Nanobody variants against an archaeal ubiquitin-like domain-containing protein

Target sequence: MTEFNIVIIQTTSGKEITMAVEPEFTIQSVLEVLMENLQLKDRFILSTEDNKILEPTLTIQDAGLTEGAKLLLIPDPTGGSA

Starting nanobody, numbered sequentially along the chain: QVQLQESGGGLVQAGDSLRLSCTTSGSLSSFEYMGWFRQAPGEEREFGASIDRGGSTKYADSVKGRFTISRDNAKNTVYLQMNSLKAEDTAVYYCAARRTRYIKDPDNLPYWGQGTQVTVSS

In silico complex, binder last:
């Protein structure tokens, strides 16, 4: 499948980021690109606008995401404690 | 790890030319996107020019025709040739870079230099 654009809303700043994805990308790979590009040190998760958390192992296709989909980039509420 | 260093700024007269350099600490070819941005006092930082890995360039309308961005992979350096300088070109000029092609916003760049001052007197 060809690549298409989605919009990531960084909830900590309100910033919108346009990102190209392919249907076979995993949510984890999307997070890795975002963490590098935004220089993030803490753990983050992605959710839909209606607050459905997307499992890292899902693909873009599995999550049903299409052109112009909006996702929220949210600090991981678990805090990463051992 | 990744460091970008600008040089070549200074005080010049309107109408003069100046060439800025941005040297990377690692291989320049590892970056998908390199750009020059500028920020005048009291203003938001604005896009000036960009060059991608394939050599395709883009320019802000305010500098198009006067500025030329180029790269020399052997020297790990990106240049900004600034001709016909105007007082309104006075700003701190920043080099910035991104490794990924998947982030589409030109202002969303993880790697930035410290900036070099360009002052154009009239």

All structures and outcomes here are computed, so experiments could show different effects on binding.

1. The first mutation is Y102→R in the nanobody's CDR3, where the tyrosine rests against target A20 and F25 and makes a backbone-to-backbone hydrogen bond with A20. The variant ranks far worse than the starting design, and its position on the target becomes uncertain. Arginine could keep the backbone bond, but a flexible, charged side chain probably covers this nonpolar patch less well than a ring.

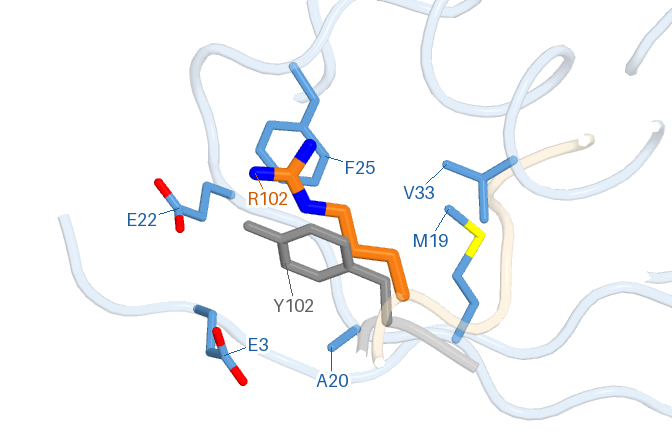
Y102→R overlaid on the earlier design's pose near target A20, E22 and F25, with the old side chain gray, the new one orange and target residues blue. Only one of the repeated predictions is pictured each time, with dashes for its possible hydrogen bonds; some don't hold up in repeat predictions, and the text doesn't count them.

2. R98→D reverses the charge of a CDR3 residue that only grazes target N37. It ranks far worse, with no reliable binding mode. So faint a contact does not explain the drop; the arginine may support the loop, or a new carboxylate may be unwelcome near an acidic target.

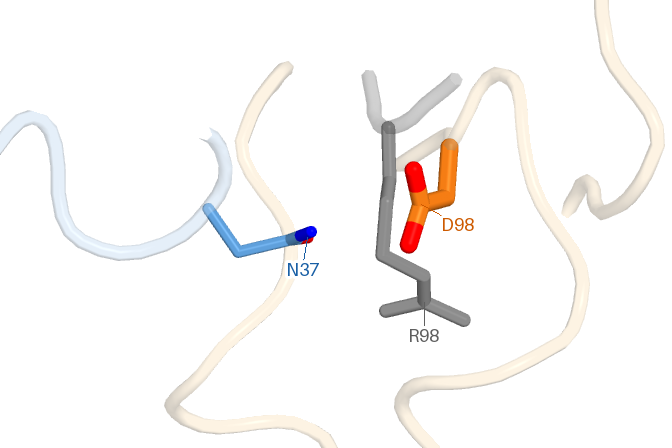
R98→D beside target N37.

3. Y111, late in CDR3, hydrogen-bonds to E36 on the target's helix. With Y111→H the design ranks worse and cannot be placed with confidence. Histidine can also form hydrogen bonds, but its smaller, more polar ring may fill this position less well.

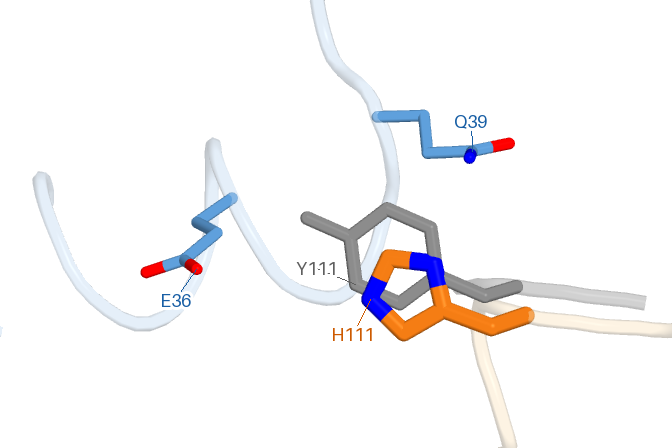
Y111→H with target E36 and Q39.

4. D105→G removes a CDR3 side chain that lies against target I17 and hydrogen-bonds to the backbone of T18. The result ranks far worse, and no dependable pose emerges. Glycine cannot supply that side-chain bond to the target's strand, and it probably loosens the loop too.

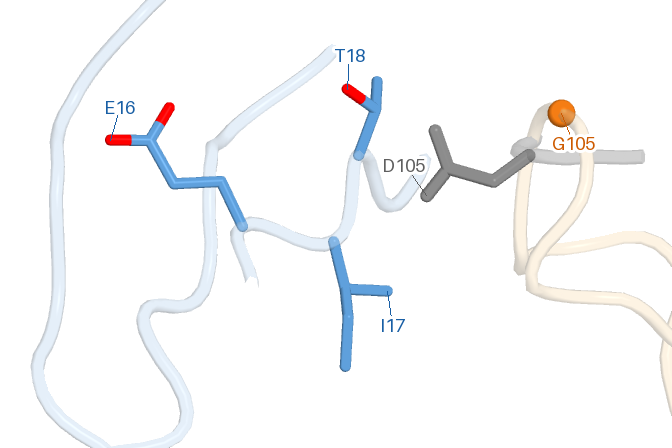
D105→G next to target E16, I17 and T18.

5. P110→T replaces a CDR3 proline that sits against target N37 and Q39, at the end of the helix. This variant ranks far worse, leaving the docking unresolved. A branched, hydroxyl-bearing side chain may fit poorly where the loop passes close to the target.

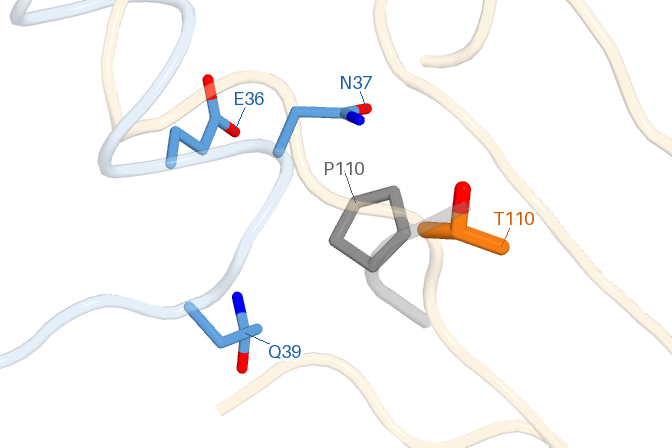
P110→T superimposed on the earlier pose, with target E36, N37 and Q39.

6. D105→W puts a large aromatic in place of the aspartate that meets target I17 and the T18 backbone. It ranks far worse, and the model settles on no arrangement. Since both removing and enlarging the side chain cost so much, the site likely favors a compact hydrogen-bond acceptor.

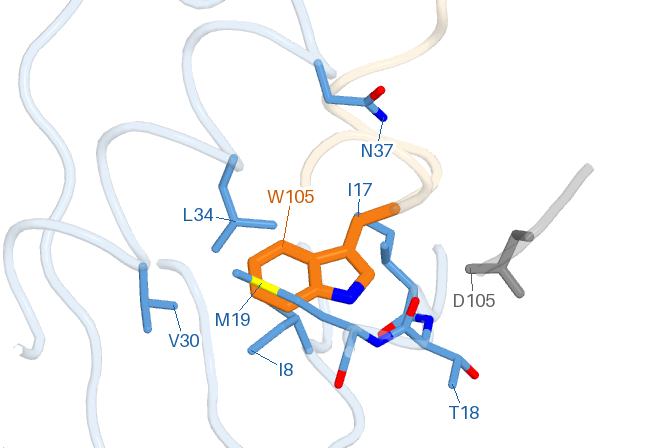
D105→W laid onto the earlier pose, with target residues including I17, T18 and M19.

7. Y33→L changes a CDR1 residue that has no persistent contact with the target. The variant ranks better and becomes the current lead. The leucine makes no persistent contact either, so the interface offers no explanation, though an indirect effect on how CDR3 sits is possible.

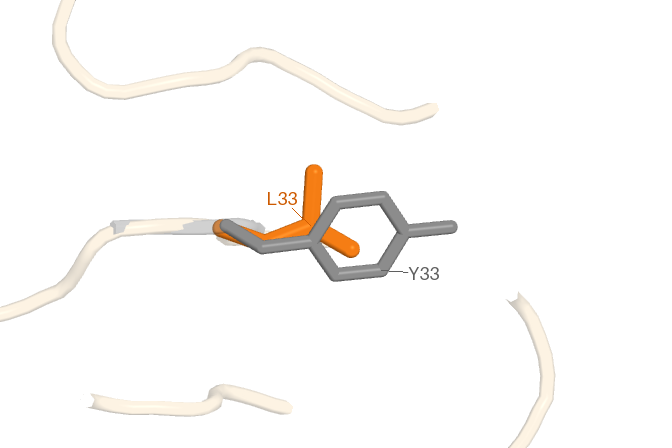
Y33→L, with no target residue near enough to be drawn.

8. T100→A and Y102→M come together in CDR3, where the threonine touches target V33 and the tyrosine covers A20 and F25. The pair ranks far worse than the current lead, without a trustworthy pose. Alanine may fall short of V33, and methionine lacks a flat ring to set against F25, but the two effects cannot be separated.

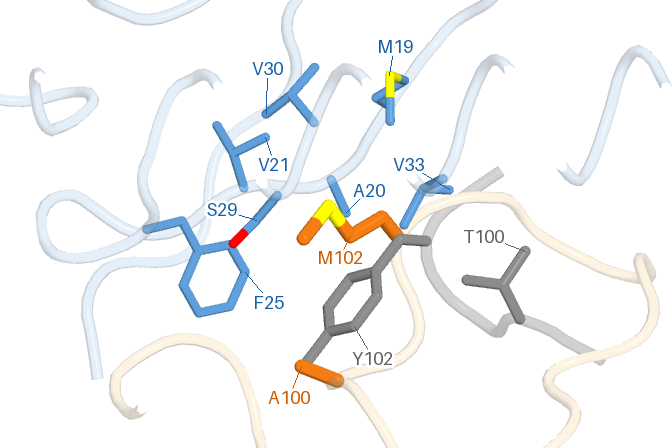
T100→A and Y102→M with target residues including A20, F25 and V33.

9. N108→V swaps out a CDR3 asparagine that hydrogen-bonds to target N37. This ranks better, and the current lead now carries Y33→L and N108→V. The valine nestles against N37, as does the nanobody's R98; its D107 gains a salt bridge to target K15, while its K104 loses one to E3. A small nonpolar side chain seems to serve better than the amide, perhaps by letting the loop settle differently.

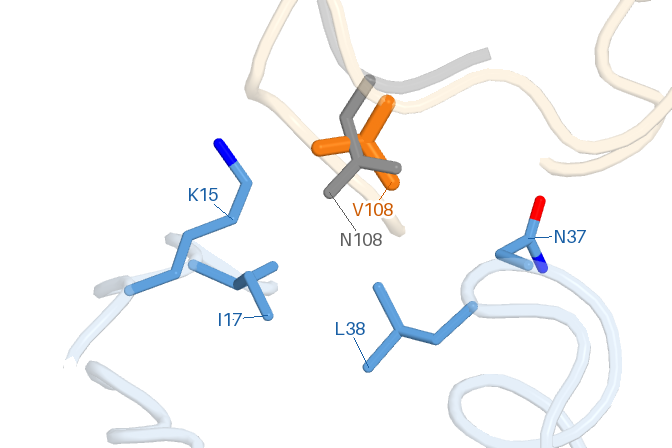
N108→V among target K15, I17, N37 and L38.

10. Next come R99→Q and P110→D. In the current lead, R99 only brushes target E36, while P110 lies against N37 and Q39 and bonds to Q39 through its backbone. The variant ranks far worse, and its placement is unreliable. Both mutations make the loop more negative near E36, which could be unfavorable, but this variant alone cannot apportion the cost.

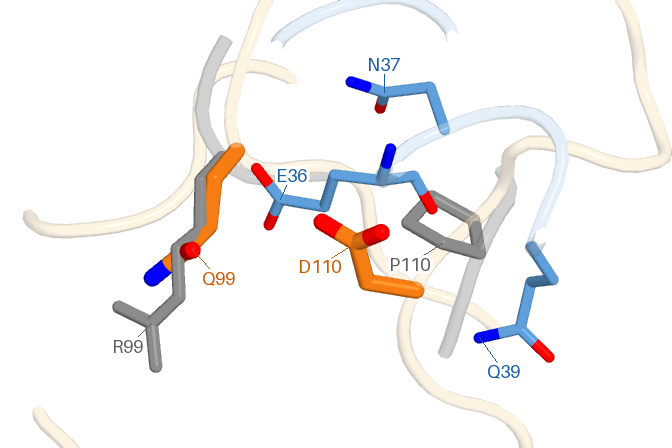
R99→Q and P110→D overlaid on the earlier pose near target E36, N37 and Q39.

11. Y102→E and D105→E alter the residues facing target A20 and F25 and target I17 and T18, respectively. Together they rank far worse, with no well-defined complex. Glutamate at 102 would put charge on a nonpolar patch near target E3 and E22, and at 105 its extra length may misplace the carboxylate. Either could be responsible.

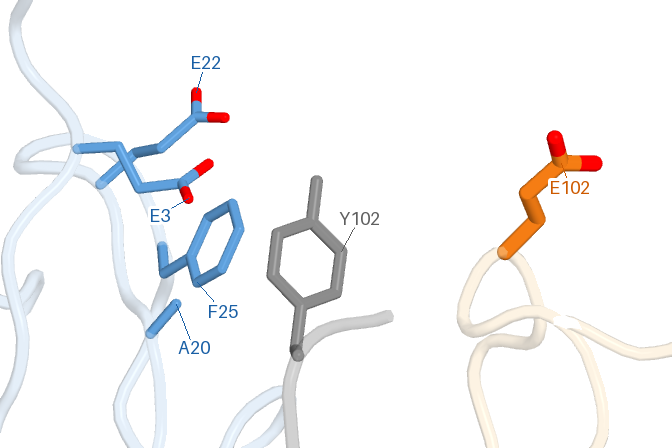
Y102→E superimposed on the earlier pose, with target E3, A20, E22 and F25.

12. K104→S and D105→S shorten neighboring CDR3 residues. K104 lies along target T18 and pairs with it backbone to backbone, while D105 touches I17 and bonds to the T18 main chain. The design ranks far worse and has no convincing pose. Serines probably offer the strand too little surface, although the earlier results at 105 suggest that losing the aspartate could be enough.

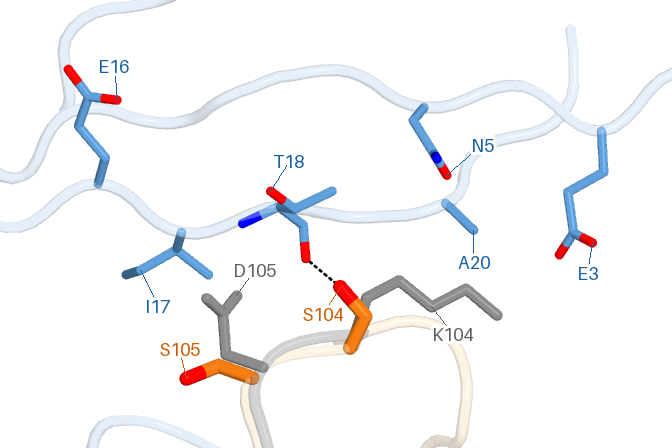
K104→S and D105→S beside target E16, I17 and T18.

13. P110→D now appears alone, replacing the proline against target N37 and Q39. It ranks far worse, again with uncertain docking. This mutation is therefore sufficient for a drop like that in variant 10, leaving the effect of R99→Q unknown. A carboxylate here may be poorly solvated or repelled by target E36.

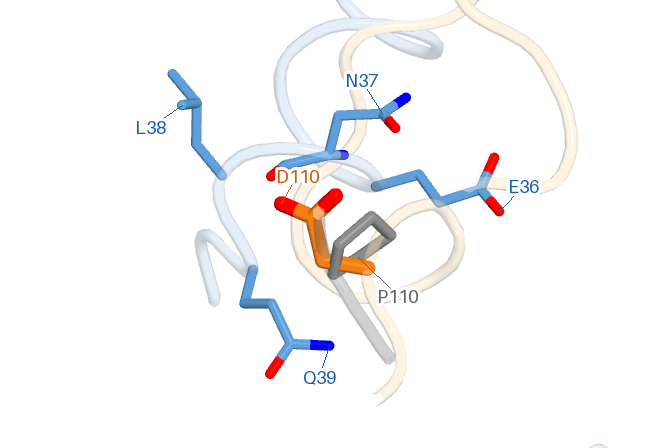
P110→D laid onto the earlier pose, with target E36, N37, L38 and Q39.

14. R101→K is paired with L109→Y, both in CDR3. The arginine forms salt bridges with target E3 and E22, whereas the leucine just skims N37. This combination ranks worse. Neither new side chain keeps a stable contact. Elsewhere, the nanobody's R99 and K104 form salt bridges with E36 and E3 respectively, but its R98 leaves N37 and its D107 leaves K15. Arginine's broad guanidinium may span the glutamates better than lysine can, though the tyrosine could also contribute to the loss.

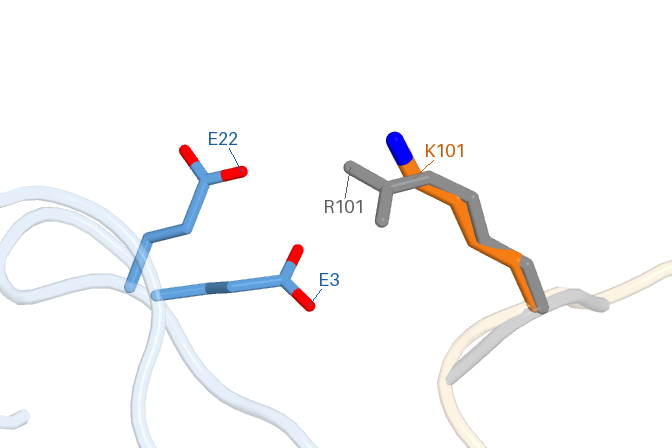
R101→K with target E3 and E22.

15. Y102→I and K104→M replace the residues that lie against target A20 and F25 and against T18, and whose backbones pair with that strand. The variant ranks far worse, and the model cannot place it reliably. Hydrophobicity alone does not appear to substitute for the ring and the long basic side chain, but neither mutation is tested separately.

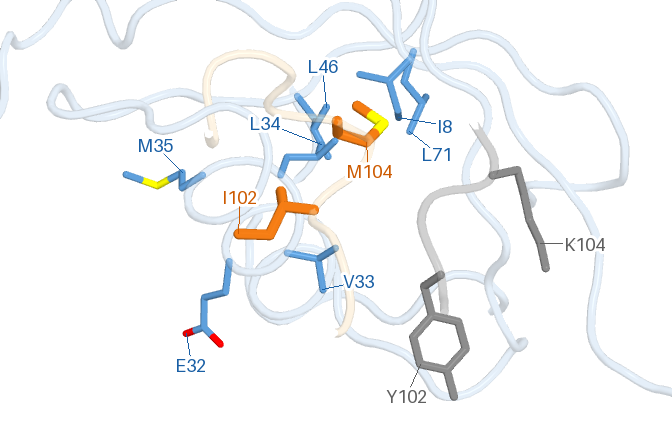
Y102→I and K104→M overlaid on the earlier pose, with target residues including E32, V33 and L34.

16. P106→L and P110→A remove two CDR3 prolines. P106 has no lasting target contact, while P110 meets N37 and Q39. The pair ranks better, and both join the current lead. L106 stays off the target; A110 tucks against E36 and N37 and keeps the backbone bond to Q39. The nanobody's L109 adds its own backbone bond to Q39 and its T100 touches V33, while its R98 leaves N37 and its I103 leaves I17 and M19. The loop may be settling toward the helix, helped by a small side chain at 110, but the credit cannot be divided between the mutations.

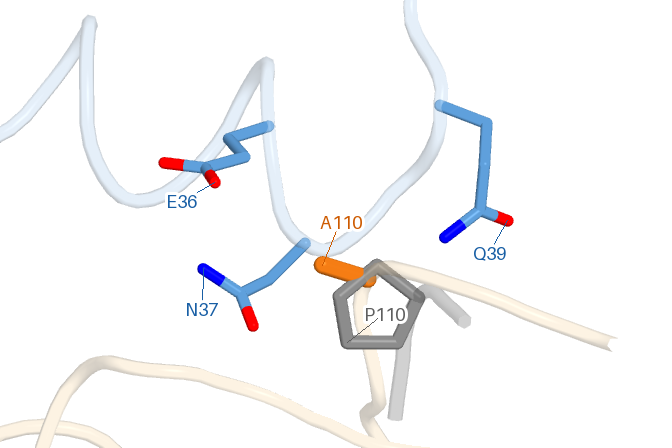
P110→A with target E36, N37 and Q39.

17. I103→N changes the CDR3 isoleucine that now rests on target V33 and N37. The outcome ranks far worse, with the binding mode left in doubt. Asparagine is similar in size but polar, so it would probably pay to shed water against V33 without replacing the hydrophobic contact.

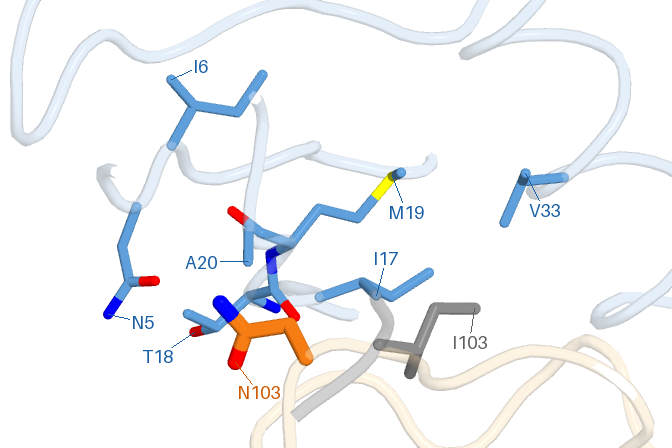
I103→N superimposed on the earlier pose, with target I17, M19 and V33 among the residues drawn.

18. Y111→F removes the hydroxyl from the tyrosine that hydrogen-bonds to target E36. It ranks about the same, so the current lead keeps its tyrosine. Phenylalanine makes only glancing contact with E36. Taken with the histidine result, this suggests that the larger, less polar ring matters more than the hydrogen bond.

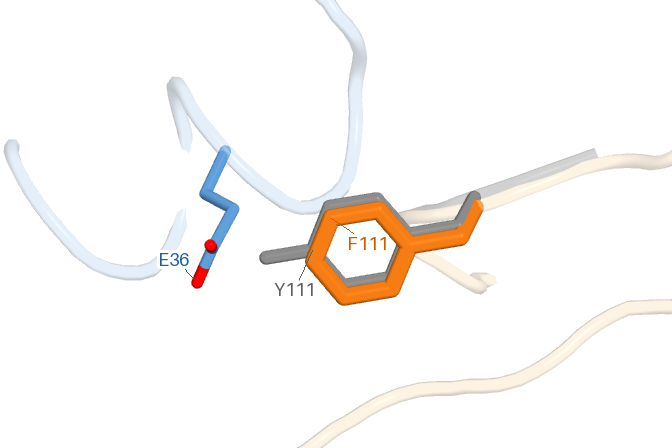
Y111→F beside target E36.

The best design overall is variant 16, carrying Y33→L, P106→L, N108→V and P110→A. It ranks far better than the start, and its interface is predicted with confidence.

Final sequence: QVQLQESGGGLVQAGDSLRLSCTTSGSLSSFELMGWFRQAPGEEREFGASIDRGGSTKYADSVKGRFTISRDNAKNTVYLQMNSLKAEDTAVYYCAARRTRYIKDLDVLAYWGQGTQVTVSS

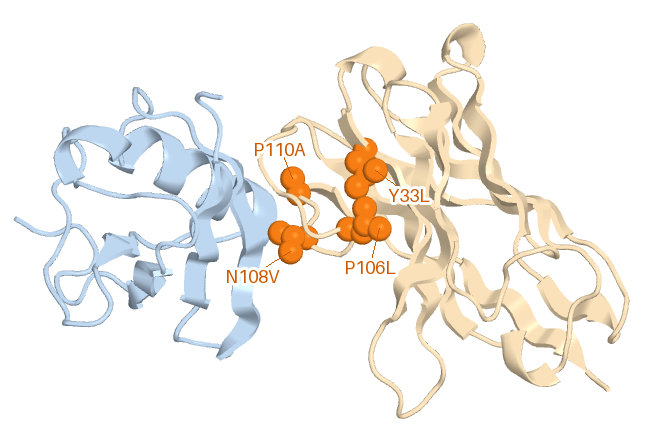
The final complex, with the target pale blue, the nanobody pale orange and side chains that differ from the start as orange spheres.

For this target, the predictions favor a CDR3 that pairs with the strand at T18 and A20 while also covering the helix from V33 to N37. On the strand side, they favor the nanobody's Y102 against A20 and F25, K104 along T18, and the short D105 reaching the T18 backbone. R101 pairs with target E3 and E22, and D107 with K15. The evidence for R101 and K104 comes only from double mutants, and D107 is never varied.

On the helix side, the preferred nanobody residues are a hydrophobic I103 against V33, with T100 alongside, a small nonpolar V108 against N37, and tyrosine or phenylalanine at 111. Alanine at 110, tested only with leucine at 106, fits against E36 and N37, while the backbone at 109 and 110 bonds to Q39. Leucine at 33 is also favored, for no evident interface reason. The predictions argue against aspartate at 98, threonine or aspartate at 110, histidine at 111, a polar residue at 103, and giving up either the ring at 102 or the aspartate at 105.